# Tuning a nanobody against a DUF3783 protein

The target is a DUF3783 domain-containing protein from Lactonifactor.

Target sequence: MNPGCTVLLYNITDPGRKQKIKFICVRLGAKIITVEPAEYLQPVGALAKIPGMEKGAEAYEGPGFSEEMMLLKGFTDGQLNDLLRAFRRERLDKVNLKAVLTDTNREWNSLELYEELKREHEKMSGDPGQA

Starting nanobody, numbered sequentially along the chain: QVQLQESGGGLVQAGGSLRLSCAASGTILLIDTMGWYRQAPGKERELVASITSDGITNYADSVKGRFTISRDNAKNTVYLQMNSLKPEDTAVYYCAVEAFTYTRGIPYRRYWGQGTQVTVSS

Folding the sequences together gives this model.
């Protein structure tokens, strides 16, 4: 178990699904942080409690996004694999927008992360036959 | 970046066999699901078969019993053995993988091959 693991959860609204996802994360030893829309302008590294990164006071009041998203801090390759296997074992639909926290993205806010993941998901998954 | 190198397509008579291969390479952190999709002219792309890193397979009903998916995790390669081929199997076959990569904050996403033509003549 890696005590430094953290999962940021976005927009997991069905209570049963949320409970199962949280249970999976707890069994993997991950801390769970639910990100609320008011926090969307804060750096995701601050939301993930990276030492030295602090949240500002600015609250987000825009429309946000509705898609589920997960940001994974401190997972090893084995723990990433265990997360994916656990979703299958529990017969849960995947969370399509997933990323690991990096030195590159920790300074992004949640809106920037969402747009990058949405763009990358659609670009890479959608179009091998367009030519 | 991830590159998918497909091989094994071609022209075959009905009742024949083909074996498709697809090797994934590049800046990959973790590959979970690998699979094959196909698209016939004028039709939507459909899943043919998929296999997870822990060996769980899923097959389209139209190919069950005739096609077998397998993978070699050490080589990041997925195979589709296609037996008892029918003209209805004619399509472009696309390799797909779902993976975490080292690009743009290491998102989890699906990558697609360029496709390989399979043509089954009667």
């Amino acid at each position: 178990m890696n005590p430094g693991c953290t999962v940021l959860l976005y927009n997991i609204t069905d209570p049963g699904r949320k409970q199962k996802i949280k249970f999976i994360c707890v069994r993997l030893g991950a801390k769970i942080i639910t990100v609320e829309p008011a926090e969307y302008l804060q750096p995701v590294g601050a939301l993930a409690k990276i030492p030295g990164m602090e949240k500002g006071a600015e609250a987000y009041e825009g429309p946000g996004f509705s898609e589920e998203m997960m940001l994974l801090k401190g997972f090893t390759d084995g723990q990433l694999n265990d997360l994916l296997r656990a979703f299958r074992r529990e017969r849960l639909d995947k969370v399509n927008l997933k990323a690991v926290l990096t030195d590159t993205n920790r300074e992004w806010n949640s809106l920037e992360l969402y747009e990058e993941l949405k763009r990358e998901h659609e670009k890479m998954s959608g179009d091998p036959g367009q030519a | 970046q991830v590159q998918l190198q497909e091989s094994g397509g071609g022209l075959v008579q009905a009742g024949g066999s083909l074996r498709l291969s697809c090797a994934a390479s590049g800046t990959i952190l973790l590959i979970d699901t690998m699979g094959w999709y196909r698209q016939a002219p004028g039709k939507e792309r459909e899943l043919v078969a998929s296999i997870t890193s822990d060996g769980i397979t899923n097959y389209a009903d139209s190919v069950k019993g005739r096609f077998t998916i397998s993978r070699d995790n050490a080589k990041n390669t997925v195979y589709l053995q296609m037996n008892s081929l029918k003209p209805e199997d004619t399509a472009v076959y696309y390799c797909a993988v779902e993976a975490f990569t080292y690009t743009r904050g290491i998102p989890y996403r699906r990558y697609w091959g360029q496709g390989t033509q399979v043509t089954v003549s009667s």

None of these binders has been made or tested; all structures and binding effects are predictions.

## 1. F100S

In the binder's CDR3, F100 rests against target L72, L80 and V100. We mutate it to serine.

The predicted interaction between the target and the F100S variant suffers badly, so the starting design remains the incumbent. No reliable binding pose emerges. A small polar side chain probably cannot cover this hydrophobic patch.

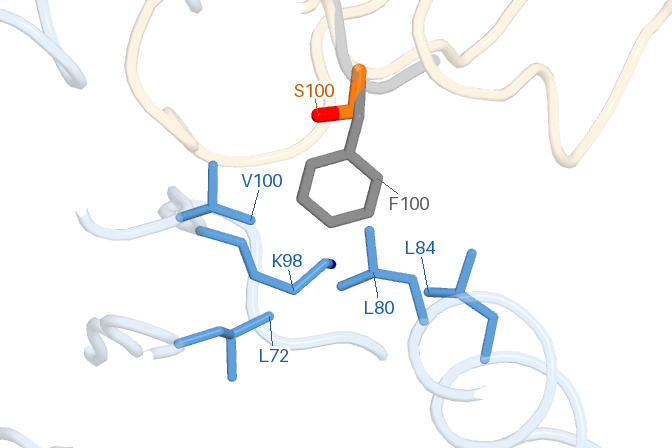
F100S overlaid on the incumbent's pose, with the old side chain gray, the new one orange, and target L72, L80, L84, K98 and V100 blue. Throughout, dashed lines are the polar contacts of just the one model drawn; the text follows the consensus of the predictions, so the two can differ.

## 2. L30G

The binder's L30, in CDR1, lies against target L80 and N81. Glycine removes its side chain.

For the L30G variant, we'd expect weaker binding than the incumbent's. The variant cannot be placed on the target with any certainty. Lost nonpolar contact is a likely cause, perhaps along with a floppier loop.

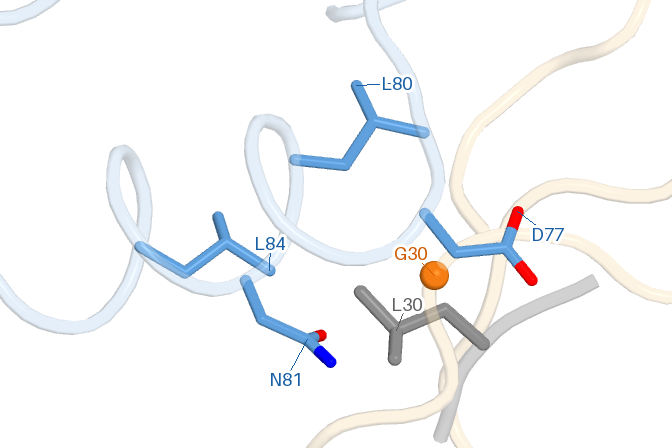
L30G beside target D77, L80, N81 and L84.

## 3. L30E

This step replaces the same leucine, which meets target L80 and N81, with glutamate.

With L30E installed, the nanobody is predicted to be a far inferior binder. It has no dependable pose. Bringing a carboxylate against target L80 would probably strip water from the charge with little in return.

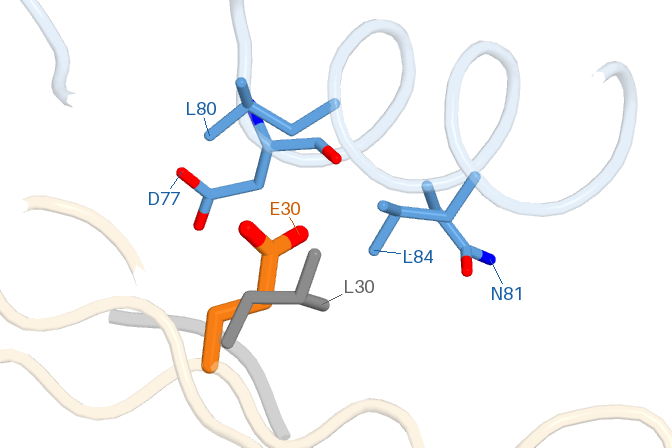
L30E overlaid on the incumbent's pose, near target D77, L80, N81 and L84.

## 4. D54E

In CDR2, the binder's D54 leans on target R85 and forms a salt bridge with R88. Glutamate keeps the charge and adds a methylene.

The modelled D54E complex holds together more tightly, and this variant becomes the incumbent. E54 keeps the old contacts and adds a salt bridge to target R85, which also gains a hydrogen bond from binder S53. The extra reach seems to let the acid engage both arginines.

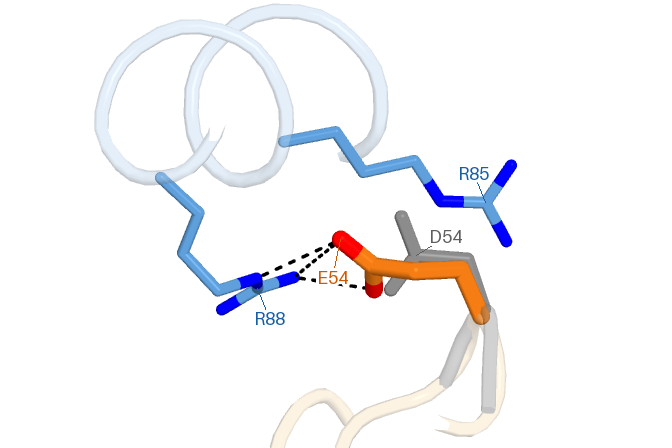
D54E with target R85 and R88.

## 5. P107F

The binder's P107, in CDR3, only grazes target K98, A99 and L117. We mutate it to phenylalanine.

The predicted interaction benefits, and P107F joins D54E in the incumbent. The ring nestles among target A99, W108, L113, E116, L117 and E120. The pose shifts: binder F100 gains contact with target L84, while binder R45 leaves target P128 and binder G105 loses its backbone hydrogen bond to target N105. Filling a largely hydrophobic hollow probably outweighs those losses.

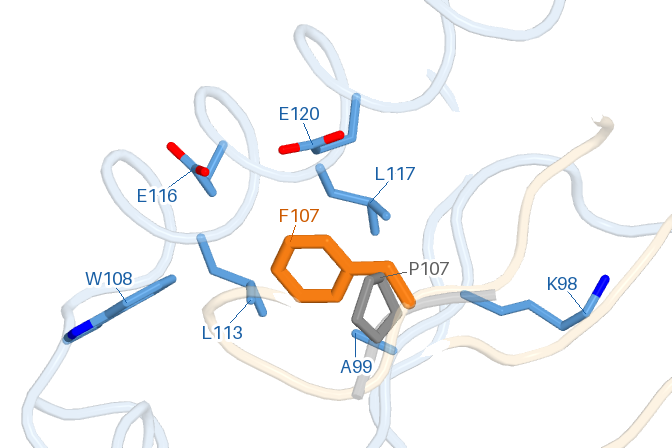
P107F among target K98, A99, W108, L113, E116, L117 and E120.

## 6. F100T

The binder's F100 now contacts target L72, L80, L84, K98 and V100. This step tries threonine, which is branched and carries a hydroxyl.

For the F100T variant, we'd expect binding to be much weaker than the incumbent's. No convincing pose is found. Threonine's methyl group is presumably too small to stand in for the ring.

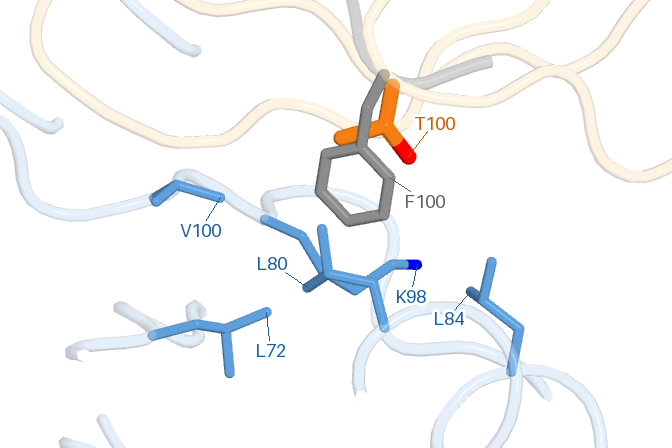
F100T overlaid on the incumbent's pose, with target L72, L80, L84, K98 and V100.

## 7. F100A

Alanine keeps binder position 100 nonpolar while removing the ring that meets target L72, L80, L84, K98 and V100.

With F100A installed, the nanobody is expected to be a much poorer binder. Its placement is again uncertain. Since alanine adds no polar group, the missing ring looks like the problem these mutations share.

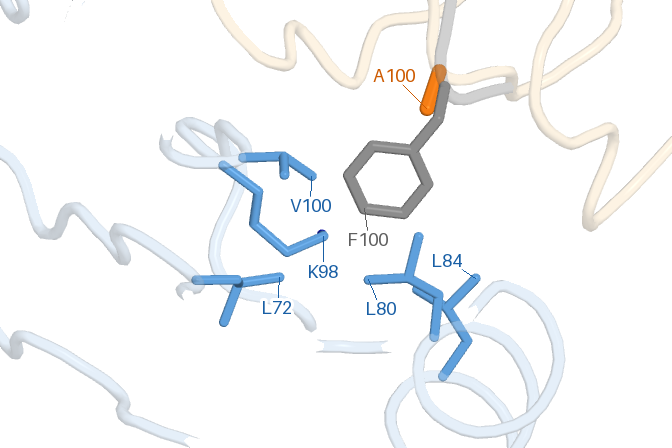
F100A overlaid on the incumbent's pose, with target L72, L80, L84, K98 and V100.

## 8. D32E

In CDR1, the binder's D32 touches target L84 and pairs with the charge of R88. We lengthen it to glutamate.

The D32E complex is predicted to be far less tight than the incumbent's. E32 retains the same partners, although binder S53 loses its hydrogen bond to target R85. The contacts do not explain so large a drop; the longer chain may simply fit this spot poorly.

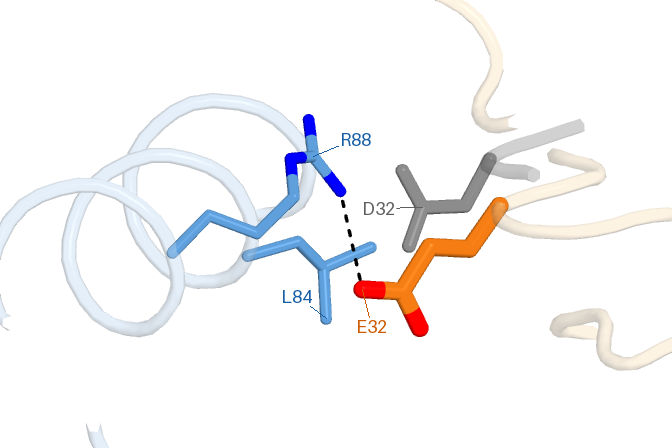
D32E with target L84 and R88.

## 9. L30Q

The binder's L30 still sits against target L80 and N81. Glutamine offers a polar, uncharged replacement.

The computed interaction with the target suffers heavily. Q30 touches and hydrogen-bonds to target N81, and binder framework residue W112 picks up target D127, but position 30 no longer meets target L80. A new hydrogen bond apparently cannot repay that lost hydrophobic contact.

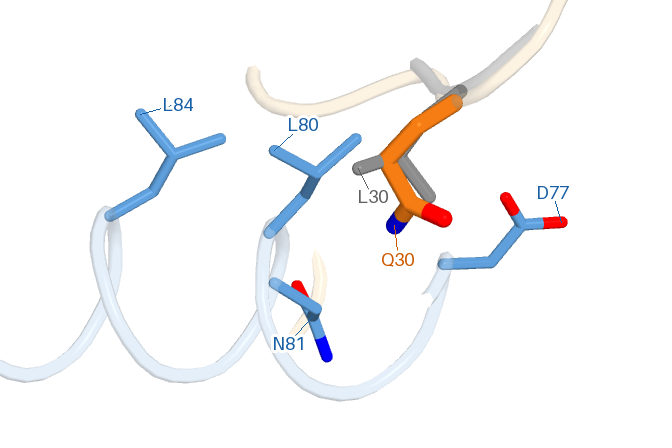
L30Q beside target D77, L80, N81 and L84.

## 10. E54D

The binder's E54 forms salt bridges with target R85 and R88. This step returns it to aspartate, now with F107 present.

We'd expect the E54D variant to bind more weakly than the incumbent, so E54 stays. D54 still touches target R85 and pairs with R88, but R85 loses its salt bridge and its hydrogen bond from binder S53. This mirrors step 4 and supports the idea that reach matters here.

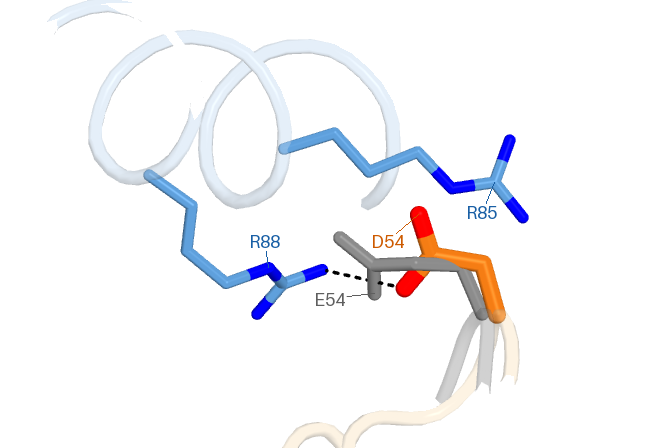
E54D with target R85 and R88.

## 11. R104N

In CDR3, the binder's R104 lies against target W108 and makes a salt bridge with E116. Asparagine is shorter and neutral.

With R104N installed, the nanobody is predicted to be a roughly equivalent binder, and the incumbent keeps R104. N104 merely brushes target T104, W108 and E116. The arginine's contacts may be worth little overall, as is common for salt bridges that compete with water.

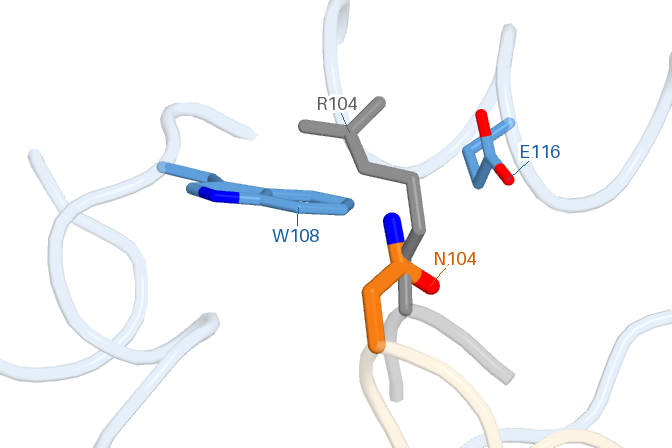
R104N with target W108 and E116.

## 12. F100M

We return to binder F100 and its contacts with target L72, L80, L84, K98 and V100. Methionine is sizeable, hydrophobic and flexible.

The modelled F100M complex is much looser than the incumbent's. M100 makes only glancing contact with target V100. Binder L30 also loses target N81, and binder R104 loses target W108. Hydrophobicity alone seems insufficient: the patch probably needs the breadth and rigidity of a ring.

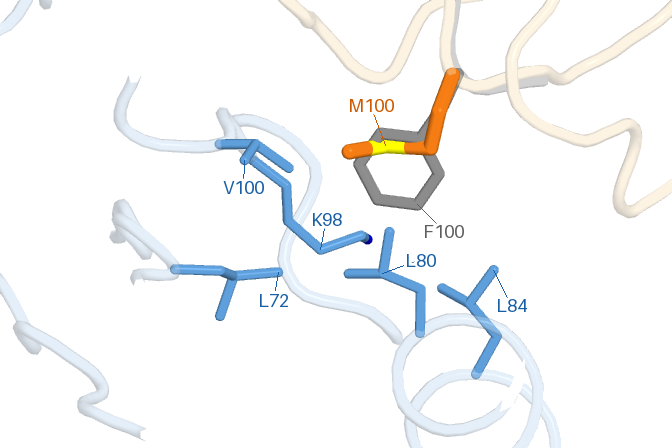
F100M with target L72, L80, L84, K98 and V100.

## 13. Y108P

The binder's Y108, in CDR3, rests on target L84 and K98, and its backbone hydrogen-bonds to that of K98. We mutate it to proline.

The predicted interaction suffers severely, and no trustworthy pose results. Proline removes the aromatic ring, lacks an amide hydrogen and restricts the backbone, so it could disrupt both the packing and the backbone pairing.

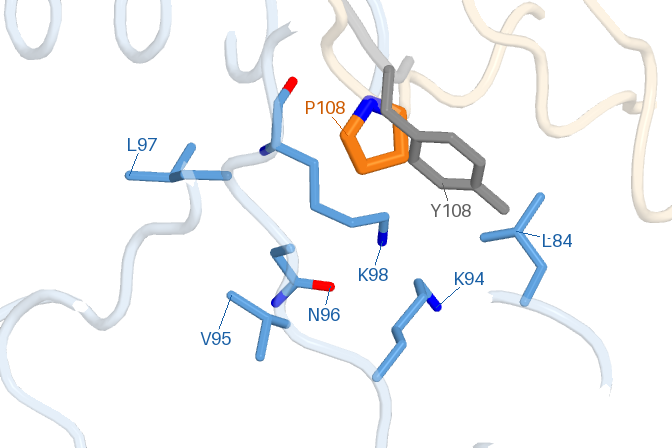
Y108P overlaid on the incumbent's pose, near target L84 and K94 through K98.

## 14. Y108R

Arginine at binder position 108 keeps an ordinary backbone while replacing the ring that lies on target L84 and K98.

For the Y108R variant, we'd expect far weaker binding than the incumbent's. Its pose is also unresolved. This suggests that the tyrosine side chain itself matters, though a positive charge near target R88, K94 and K98 may carry its own penalty.

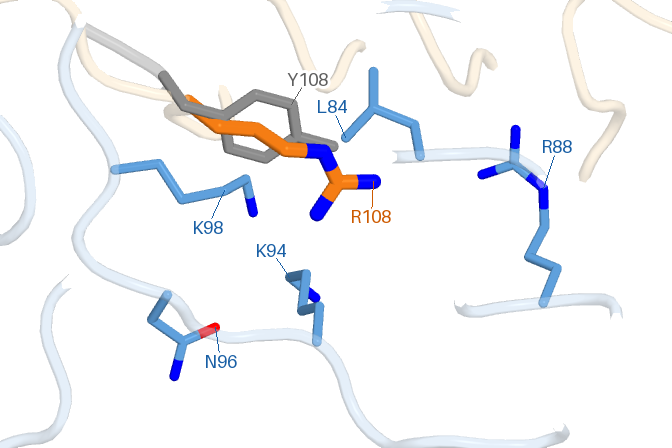
Y108R overlaid on the incumbent's pose, near target L84, R88, K94, N96 and K98.

## 15. R109L

In CDR3, the binder's R109 contacts target E120 and M124, forming a salt bridge with E120. Leucine is shorter and nonpolar.

With R109L installed, the nanobody is predicted to be a superior binder and becomes the incumbent. L109 fits against target E120 and H121, while binder R104 gains packing against target E116. A compact side chain that is cheaper to bury may suit this helix face better than a charged one.

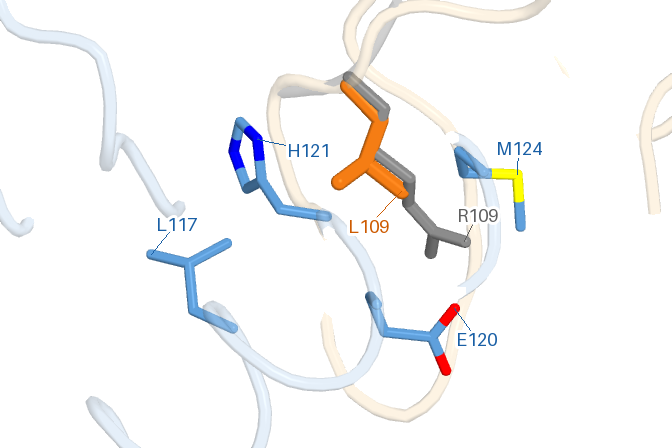
R109L with target L117, E120, H121 and M124.

## 16. S53Q

The binder's S53, in CDR2, hydrogen-bonds to target R85. Glutamine extends its polar reach.

The S53Q complex is computed to be about as tight as the incumbent's, so S53 stays. Q53 hydrogen-bonds to target N81 and R85 and lies against N81, but binder E54 loses its salt bridge to R85. The gain and loss plausibly cancel.

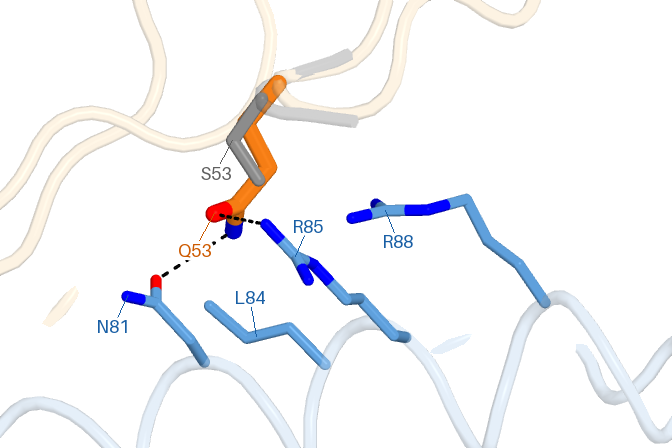
S53Q with target N81, L84, R85 and R88.

## 17. L30F

This step swaps binder L30, against target L80 and N81, for the larger, aromatic phenylalanine.

The modelled interaction suffers. F30 touches target N81 but not L80. Binder S53 loses its hydrogen bond to target R85, and binder F100 loses target L84. Together with the earlier mutations here, this suggests that leucine's shape matters as well as its hydrophobicity.

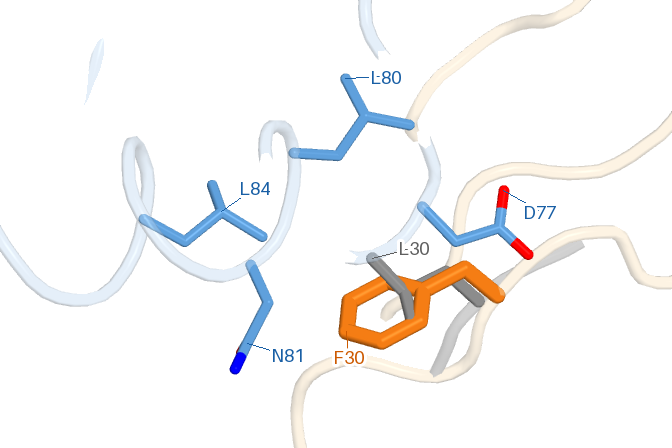
L30F beside target D77, L80, N81 and L84.

## 18. T103S

The binder's T103, in CDR3, touches target E120. Serine keeps the hydroxyl and drops the methyl.

For the T103S variant, we'd expect binding roughly on par with the incumbent's, and T103 is retained. S103 makes no lasting contact with the target, so the threonine's contact probably contributes little.

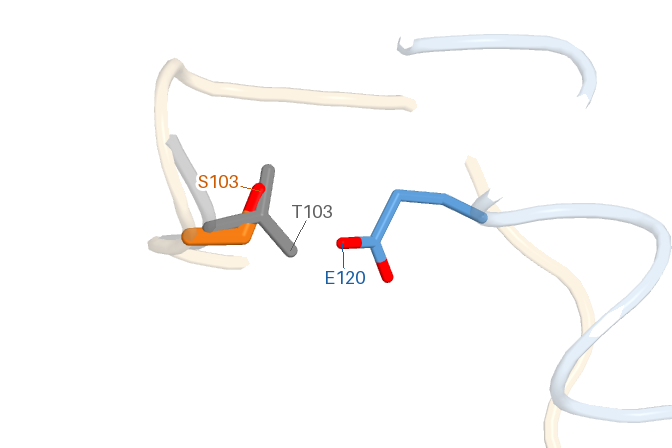
T103S with target E120.

## What the target wants

The best design carries D54E, P107F and R109L, and is predicted to bind far better than the starting nanobody.

Final sequence: QVQLQESGGGLVQAGGSLRLSCAASGTILLIDTMGWYRQAPGKERELVASITSEGITNYADSVKGRFTISRDNAKNTVYLQMNSLKPEDTAVYYCAVEAFTYTRGIFYLRYWGQGTQVTVSS

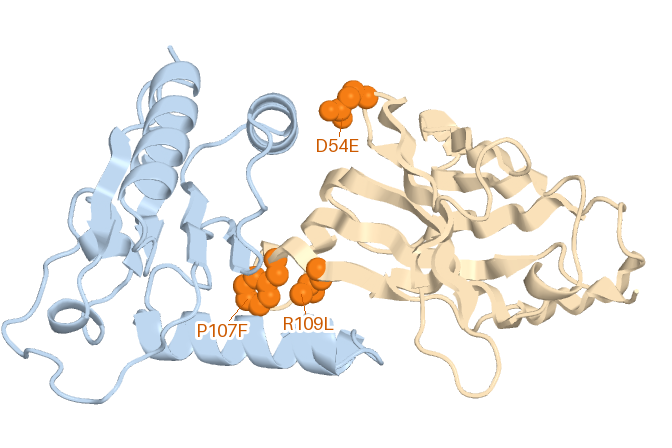
The final complex, with the target pale blue, the binder pale orange, and the mutated side chains E54, F107 and L109 as orange spheres.

The predictions favor an aromatic core in the binder's CDR3: F100 on the patch around target L72, L80 and V100; F107 among target A99, W108, L113 and L117; and Y108 on target L84 and K98, with its backbone hydrogen bond intact. They also favor leucine at binder position 30, against target L80, and at 109, against target E120 and H121.

The target's arginines call for acids of particular lengths: glutamate at binder position 54, reaching R85 and R88, but aspartate at 32, beside R88. Binder positions 53, 103 and 104 look more forgiving, although each is probed by only one mutation.

The predictions argue against removing the rings at binder positions 100 and 108, lengthening D32, or putting glycine, a polar residue or phenylalanine at 30. Across this interface, well-fitted nonpolar packing appears a safer guide than simply adding hydrogen bonds or preserving every salt bridge.